The starting design was an 87-residue minibinder against the ribosomal protein S18 acetylase RimI from Rhodospirillales.

Target sequence: MPAGEGVRIAIRSARSADSERCAEIFLHGRRQAFSWQPADRFGLDDYYDCVREDSVLVAEADGTVVGFVSLDPQAGVIHNLFIDPGWHKRGIGSALLREALALLRGGPHPVELACAARNAAARAFYERNGWTPVSTPSDQPDALVLYRLSRAG

Starting design: GRRYTEEELKEILREVIAEDDVLYGVRHFAFLLVARYGGDVHEIVEADGARIEIIAEHVGPLFYRVKARYRDPSGKVHNYKMKFTAI

A model of the two together, with the target as the first chain:
Amino acid sequence: MPAGEGVRIAIRSARSADSERCAEIFLHGRRQAFSWQPADRFGLDDYYDCVREDSVLVAEADGTVVGFVSLDPQAGVIHNLFIDPGWHKRGIGSALLREALALLRGGPHPVELACAARNAAARAFYERNGWTPVSTPSDQPDALVLYRLSRAG
Amino acid sequence: GRRYTEEELKEILREVIAEDDVLYGVRHFAFLLVARYGGDVHEIVEADGARIEIIAEHVGPLFYRVKARYRDPSGKVHNYKMKFTAI
């Protein structure tokens, strides 16, 4: 763990120059998170397909992009949240999520996200953090569960 | 998973009709279909003067693209494109 290195974490809007790095994070993050799928089912170009038309925020550590979140503010949906594996467990995911939620606050309905039904660790994380499942998944490998964030009163 | 019956689909459409936020209602209906079927979807449903068509394509691992055309009871047509991806 890099203690005392003075690493700065900043959250900002993505720029076009960030896309190649975000595509790498997306590829490796999905291969790791969705390990029941063969790794070769995931490619670098998936980022451009999956993130097209989204708003994107990046997390930058000392000038290097280490994570991103993508969202649709009109629909109130967070589509993707991925962190470089070497940067996990440092609160970066929570920081990105917090900034994404700030962009979505004041919308007409609860914020939603979909989680892979087979990703038990991610589902447990969201459920512990106030997200409630609002669908029952099928048993298909690519089944999704829809989650809603409880609104603050 | 098991497909919805015609009566189940009509009941879900009635929930959309009752929802003040049209995008939210249509998106929820689309997600219920994707979640239940776990693959491509093409449903056309009519109830209570409304009609909805939902077409979903399973594009790649954990990724769906959806088009929905919803005519509400007043006759107004709402067209949406949306996607479902996993975190």

Nothing was tested at the bench: all structures and effects on binding were computed.

The binder's second helix laid Phe31 against target Ala114, Ser135 and the strand from Leu144 to Leu146, while binder Asp21 and Tyr24 met target His109. A binder loop set Pro61 and Leu62 against target Phe42 and Phe34, respectively. On the binder's last strand, Lys83 formed a salt bridge with target Asp54, and just beyond it the terminal Ile87 paired its backbone with that of target Ala114.

## Mutant 1: D21W and Y24V

Binder Asp21, in a loop, and Tyr24, in the second helix, both touched target His109, and the tyrosine also hydrogen-bonded to target Arg148. The D21W and Y24V mutant was predicted to bind more avidly than the starting design and became the parent sequence. Trp21 spread across target Pro108, His109 and Pro110, while Val24 kept only the histidine contact. A broad ring on this proline-rich loop may have outweighed lost bonds to target Arg148 and Asp142, though neither replacement was tested alone.

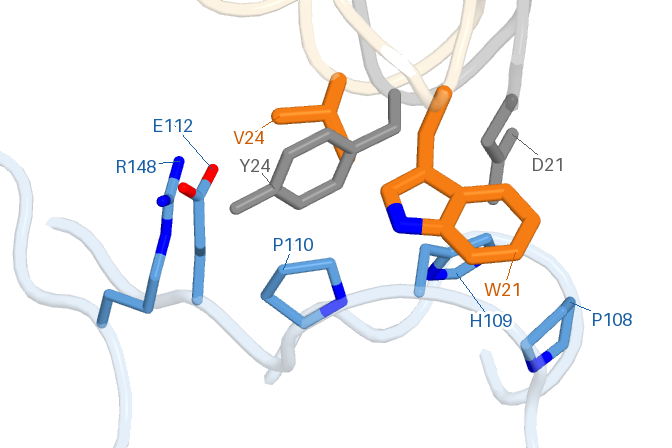
D21W and Y24V near target Pro108, His109, Pro110 and Arg148, with old side chains gray, new ones orange and target residues blue. In every panel, a dashed line is a polar contact in that particular model; the text follows the consensus of the predictions, so the two can differ.

## Mutant 2: P61N

P61N replaced a loop proline that rested on target Gln37, Arg41 and Phe42 and bonded through its backbone to Arg30. The replacement was expected to disfavor complex formation and was dropped. Asn61 added a hydrogen bond to the backbone of target Arg41 but left Gln37. The bond probably did not repay the loss of proline's shape and rigidity.

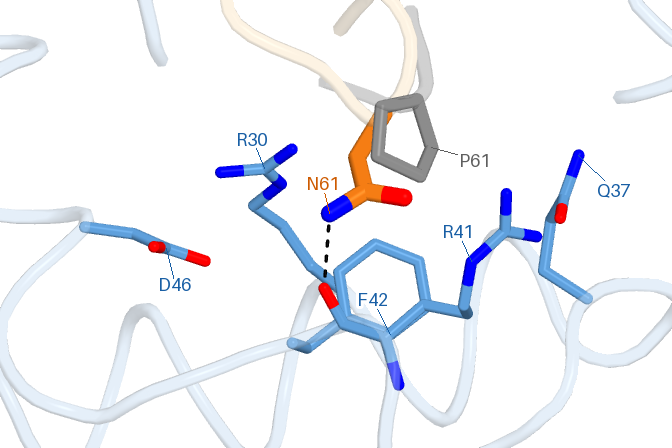
P61N among target Arg30, Gln37, Arg41 and Phe42.

## Mutant 3: R65H

Binder Arg65, on the third strand, formed a salt bridge with target Asp49 but lay near the like-charged target Arg52. The computed call for R65H was flat binding, so arginine stayed. His65 hydrogen-bonded to Asp49, perhaps giving up attraction and repulsion in similar measure.

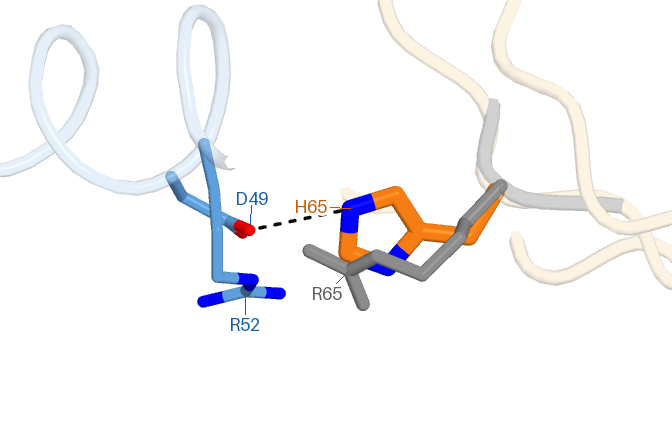
R65H beside target Asp49 and Arg52.

## Mutant 4: F31Y

F31Y added a hydroxyl to the second-helix ring that lay on target Ser135, Leu144, Val145 and Leu146. It kept predicted binding steady and was not retained. Tyr31 preserved that packing and hydrogen-bonded to Ser135 and the Leu144 backbone. Such bonds may merely have replaced those the groups made with water.

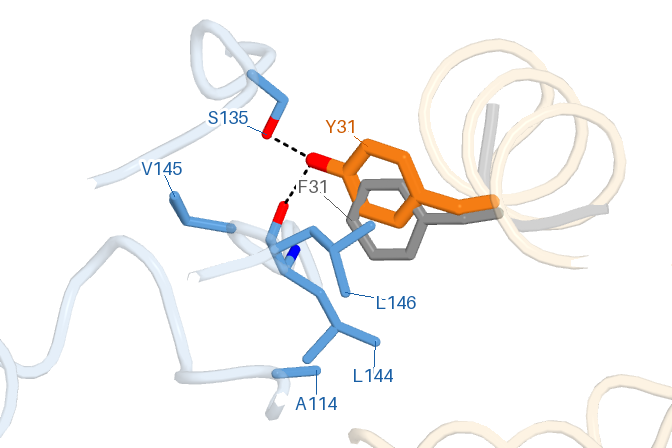
F31Y against target Ser135, Leu144, Val145 and Leu146.

## Mutant 5: T85S

Binder Thr85, on the fourth strand, hydrogen-bonded to the backbone of target His79. The T85S mutant was expected to bind much as the parent sequence did and was set aside. Ser85 touched His79 and bonded to target Asn80 instead, apparently an even exchange.

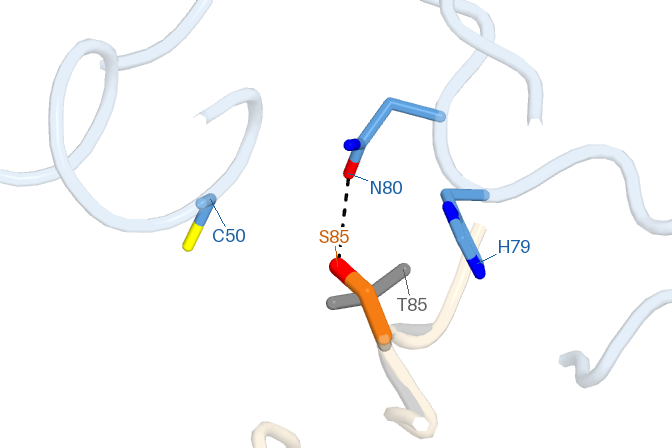
T85S near target Cys50, His79 and Asn80.

## Mutant 6: A35S and T85R

A35S changed a second-helix alanine that grazed target Ser138 and Gln140, and T85R replaced the threonine bonded to target His79. The pair was predicted to disfavor complex formation strongly and was discarded. Yet Ser35 hydrogen-bonded to target Ser138, Gln140 and Leu144, while Arg85 bonded to target Cys50 and His79 and formed a salt bridge with Asp54. These contacts did not explain the loss. Fitting a long cation near binder Lys83 may have been costly, but the two effects were not separated.

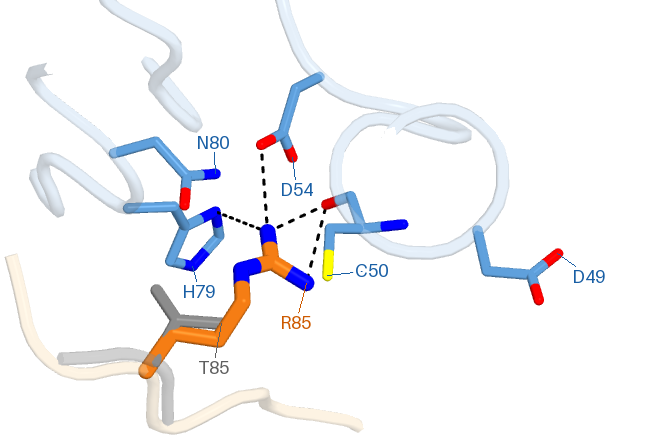
T85R among target Cys50, Asp54 and His79.

## Mutant 7: I87A

The binder's terminal Ile87 nestled among target Asn80, Leu81, Leu113 and Tyr126. For I87A, predicted binding was up, and the replacement joined the parent sequence. Ala87 gave up Leu81 and Tyr126 but kept the other contacts and the backbone bond to target Ala114. Backbone pairing seemed to matter more than side-chain packing here, and may have come more easily without a beta-branched residue.

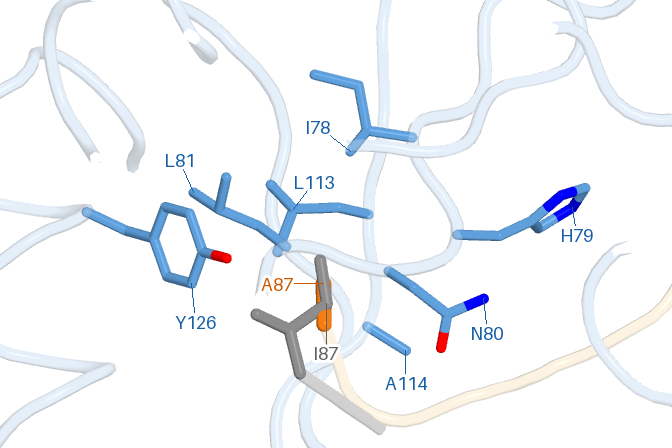
I87A among target Asn80, Leu81, Leu113, Ala114 and Tyr126.

## Mutant 8: W21Y

W21Y exchanged the loop tryptophan covering target Pro108, His109 and Pro110 for a smaller aromatic residue. Modelled binding held steady, and tryptophan stayed. Tyr21 reached the same residues, suggesting that either flat ring suited this surface.

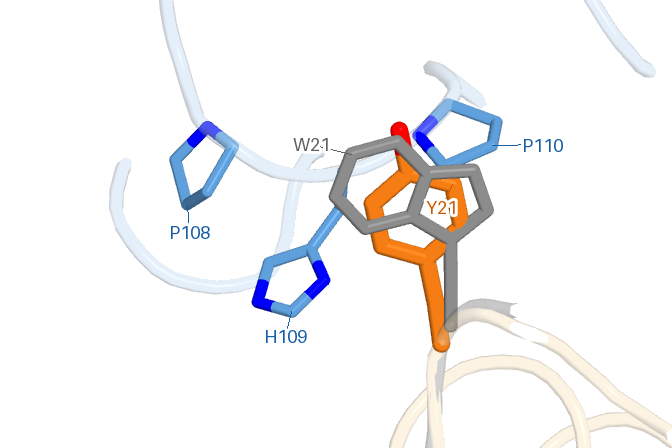
W21Y against target Pro108, His109 and Pro110.

## Mutant 9: T85I

T85I removed the hydroxyl from the strand residue bonded to the backbone of target His79. The mutant was predicted to bind about as avidly as the parent sequence and was not kept. Ile85 lost the bond and leaned on target Cys50 and His79, so nonpolar contact may have compensated.

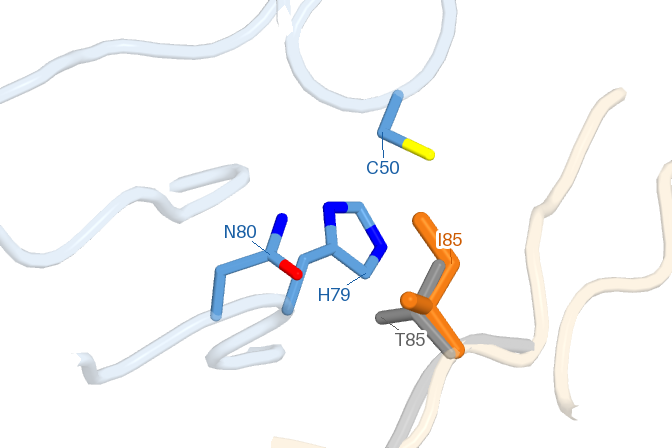
T85I beside target Cys50, His79 and Asn80.

## Mutant 10: A18E and Y64F

Binder Ala18, in the first helix, had no lasting target contact, whereas Tyr64, on the third strand, touched target Leu144. A18E with Y64F was expected to leave complex formation unaffected, and neither was carried forward. Glu18 found no steady partner and Phe64 still met Leu144, so the tyrosine hydroxyl appeared dispensable.

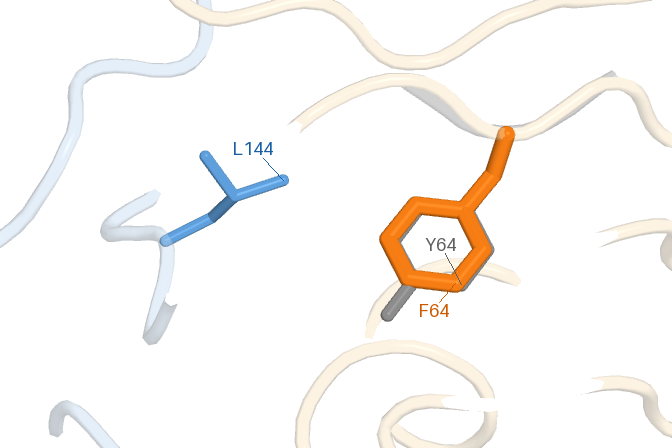
Y64F beside target Leu144.

## Mutant 11: R36K

Binder Arg36, in the second helix, only brushed target Gln140. The prediction for R36K was flat, leaving the parent sequence unchanged. Lys36 was equally peripheral and carried the same charge, which probably explained the indifference.

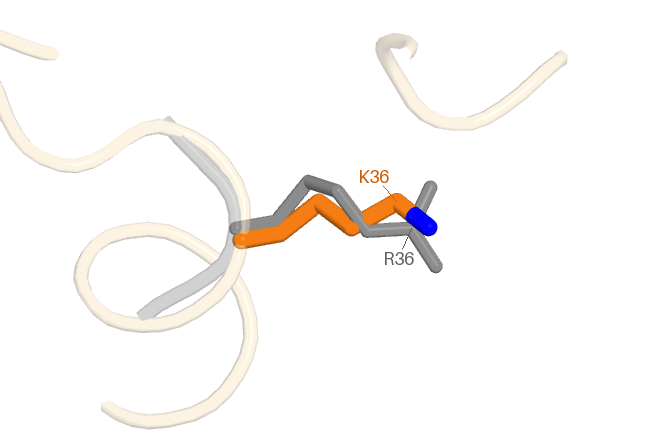
R36K, with no target residue close enough to be drawn.

## Mutant 12: T85S

T85S was tried again, now with binder Ala87 in place and Thr85 still bonded to the backbone of target His79. It again kept computed binding steady and was not adopted. Ser85 touched His79 and bonded to target Asn80 as before, suggesting that the smaller terminal residue had not altered this exchange.

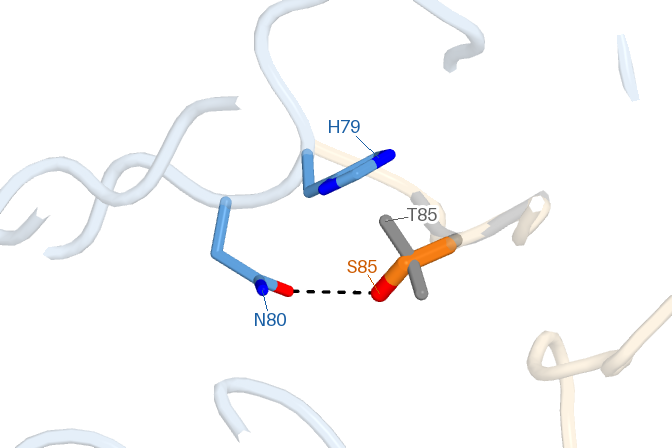
T85S next to target His79 and Asn80.

## Mutant 13: H28Y and A87H

H28Y replaced a second-helix histidine that bonded to target Glu112 and Arg148 and touched Val134 and Leu146. A87H enlarged the terminal residue beside target Asn80 and Leu113. The mutant was expected to bind much like the parent sequence, which was retained.

Tyr28 kept only target Leu146, while His87 added hydrogen bonds to target Ile78, His79, Ala116, Asn119 and Tyr126. A loss at one site may have cancelled a gain at the other, so a large terminal residue could not be ruled out.

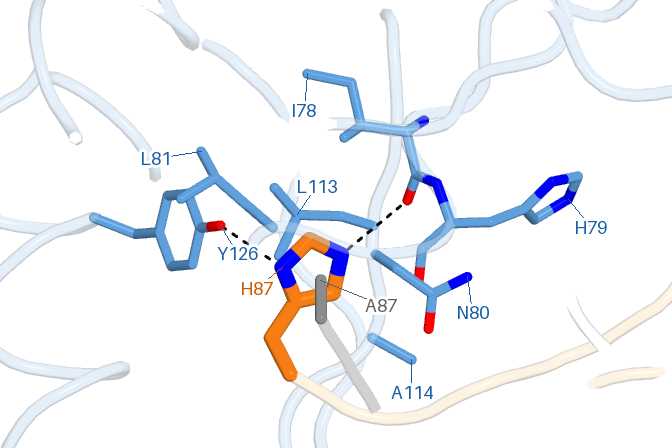
A87H among target Ile78, His79, Asn80, Leu113 and Tyr126.

## Mutant 14: F31L and R36K

F31L removed the ring lying on target Ser135 and Leu144 to Leu146, and R36K changed the residue skimming target Gln140. Together they left modelled complex formation unaffected and were set aside. Leu31 held only target Leu144 and Leu146, and Lys36 remained marginal. Covering those leucines seemed to be the main job of binder position 31.

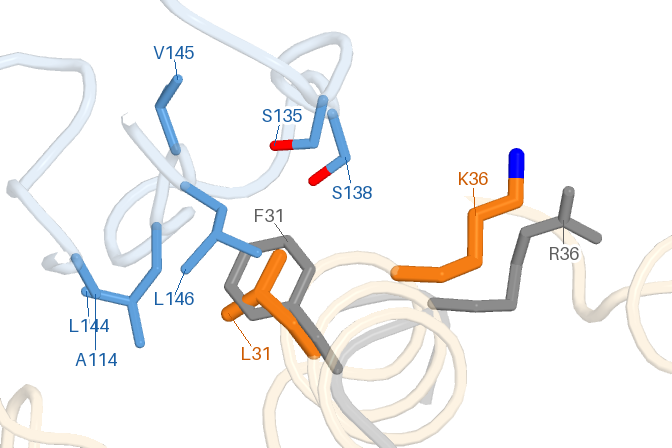
F31L and R36K with target Ser135, Ser138, Leu144 and Leu146.

## Mutant 15: L62R

The binder's loop residue Leu62 sat against target Phe34, Asp142 and Leu144. The call for L62R was that predicted binding went down, so leucine stayed. Arg62 kept those neighbors, formed a salt bridge with Asp142 and bonded to the backbone of target Pro141, while binder Pro61 lost target Gln37. Placing a charge in partly nonpolar surroundings probably cost more than the new bonds returned.

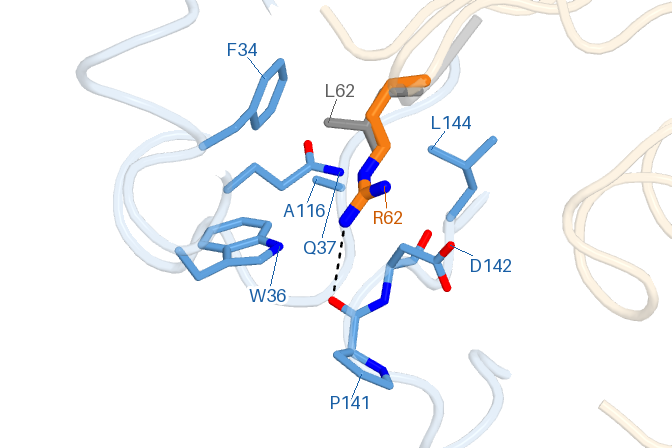
L62R near target Phe34, Pro141, Asp142 and Leu144.

## Mutant 16: F31K

F31K put a charge where phenylalanine had covered target Ser135 and Leu144 to Leu146. It lowered predicted binding and was rejected. Lys31 formed a salt bridge with target Glu112 and kept only Leu146 of the old contacts, while binder Trp21 lost target His109 and Pro110. Uncovering the hydrophobic patch was the likely cost.

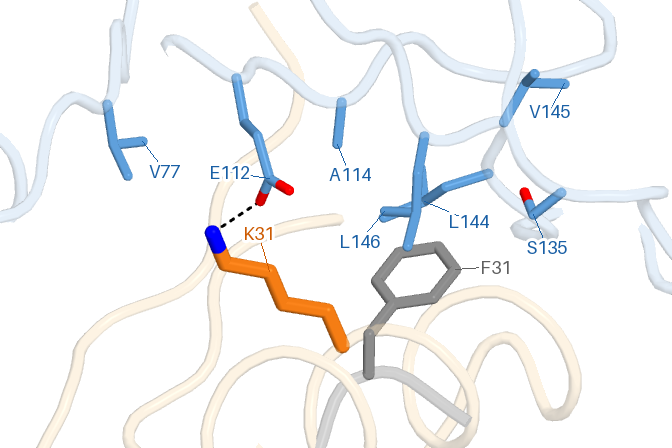
F31K with target Glu112, Ser135, Leu144 and Leu146.

## Mutant 17: F31M and A86Q

F31M replaced the same ring on the target's Leu144 to Leu146 strand, and A86Q enlarged a fourth-strand alanine touching target Phe34. The mutant was predicted to bind less avidly than the parent sequence and was dropped. Met31 lay on target Glu112, Leu113 and Leu146, while Gln86 added target Cys115, Ala116 and Leu144. Methionine had left Leu144, as lysine did, and glutamine brought an amide among nonpolar groups; either could have been responsible.

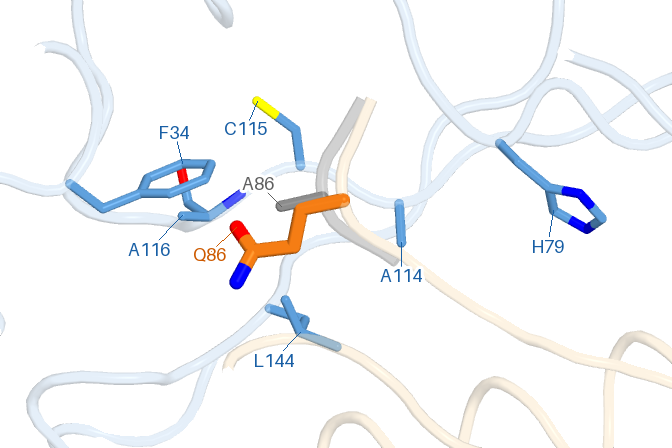
A86Q among target Phe34, Cys115, Ala116 and Leu144.

## Mutant 18: A35D

Binder Ala35, in the second helix, made only glancing contact with target Ser138 and Gln140. A35D was predicted to favor complex formation and entered the parent sequence. Asp35 bonded to both through its backbone, and also hydrogen-bonded to the side chain of target Ser138 and the backbones of Ser138 and Leu144. A short carboxylate probably suited the donors along this target loop and strand. Serine had made some of the same bonds in mutant 6, which cast suspicion on T85R there without proving it harmful.

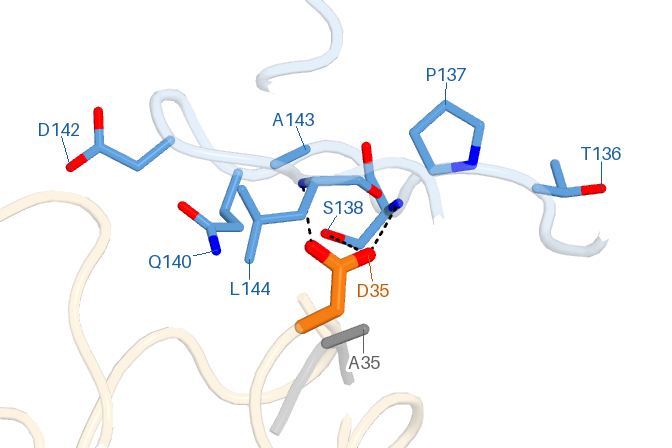
A35D beside target Ser138, Gln140 and Leu144.

## Mutant 19: D35Y

D35Y replaced the aspartate now bonded to target Ser138, Gln140 and Leu144. It lowered computed binding, so aspartate stayed. Tyr35 lay along target Thr136, Pro137 and Ser138 and bonded to their backbones, but lost Gln140 and Leu144. The ring was probably too large to reproduce the compact network.

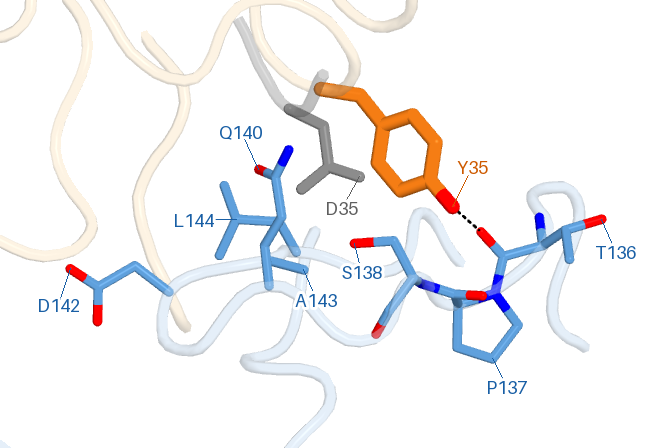
D35Y with target Thr136, Pro137, Ser138, Gln140 and Leu144.

## The final design and the target's preferences

The best design was mutant 18, carrying D21W, Y24V, A35D and I87A. It was predicted to bind far better than the starting design, with a confidently modelled interface.

Final design: GRRYTEEELKEILREVIAEDWVLVGVRHFAFLLVDRYGGDVHEIVEADGARIEIIAEHVGPLFYRVKARYRDPSGKVHNYKMKFTAA

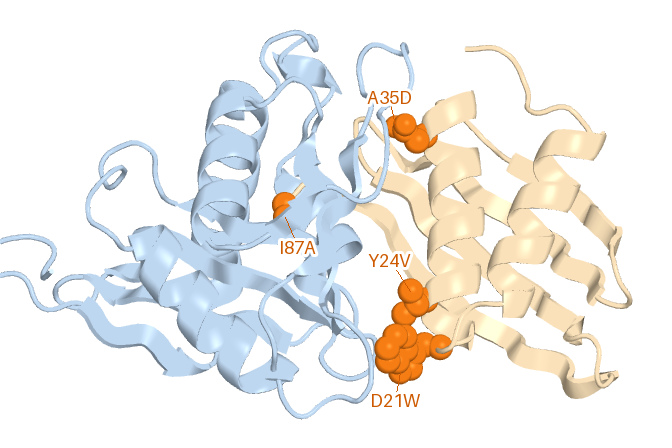
The final complex, with the target pale blue, the binder pale orange and side chains that differ from the start as orange spheres.

Along the binder's second helix, the predictions favored an aromatic residue or leucine at position 31, covering target Leu144 and Leu146, and aspartate at 35 beside target Ser138. Tryptophan or tyrosine at binder position 21, tested only alongside Val24, suited the target loop around His109.

Elsewhere on the binder, they favored proline at 61, leucine at 62 and alanine over isoleucine at 87, where the backbone paired with target Ala114. Binder Arg27 and Lys83 formed salt bridges with target Glu112 and Asp54 but were never varied. Binder positions 36, 64 and 65 tolerated the modest replacements tried, and 85 accepted threonine, serine or isoleucine.

The predictions argued against lysine at binder position 31, tyrosine at 35, asparagine at 61 and arginine at 62, and against pairing A35S with T85R or F31M with A86Q. They favored keeping the hydrophobic contacts at 31 and 62 over trading those side chains for salt bridges.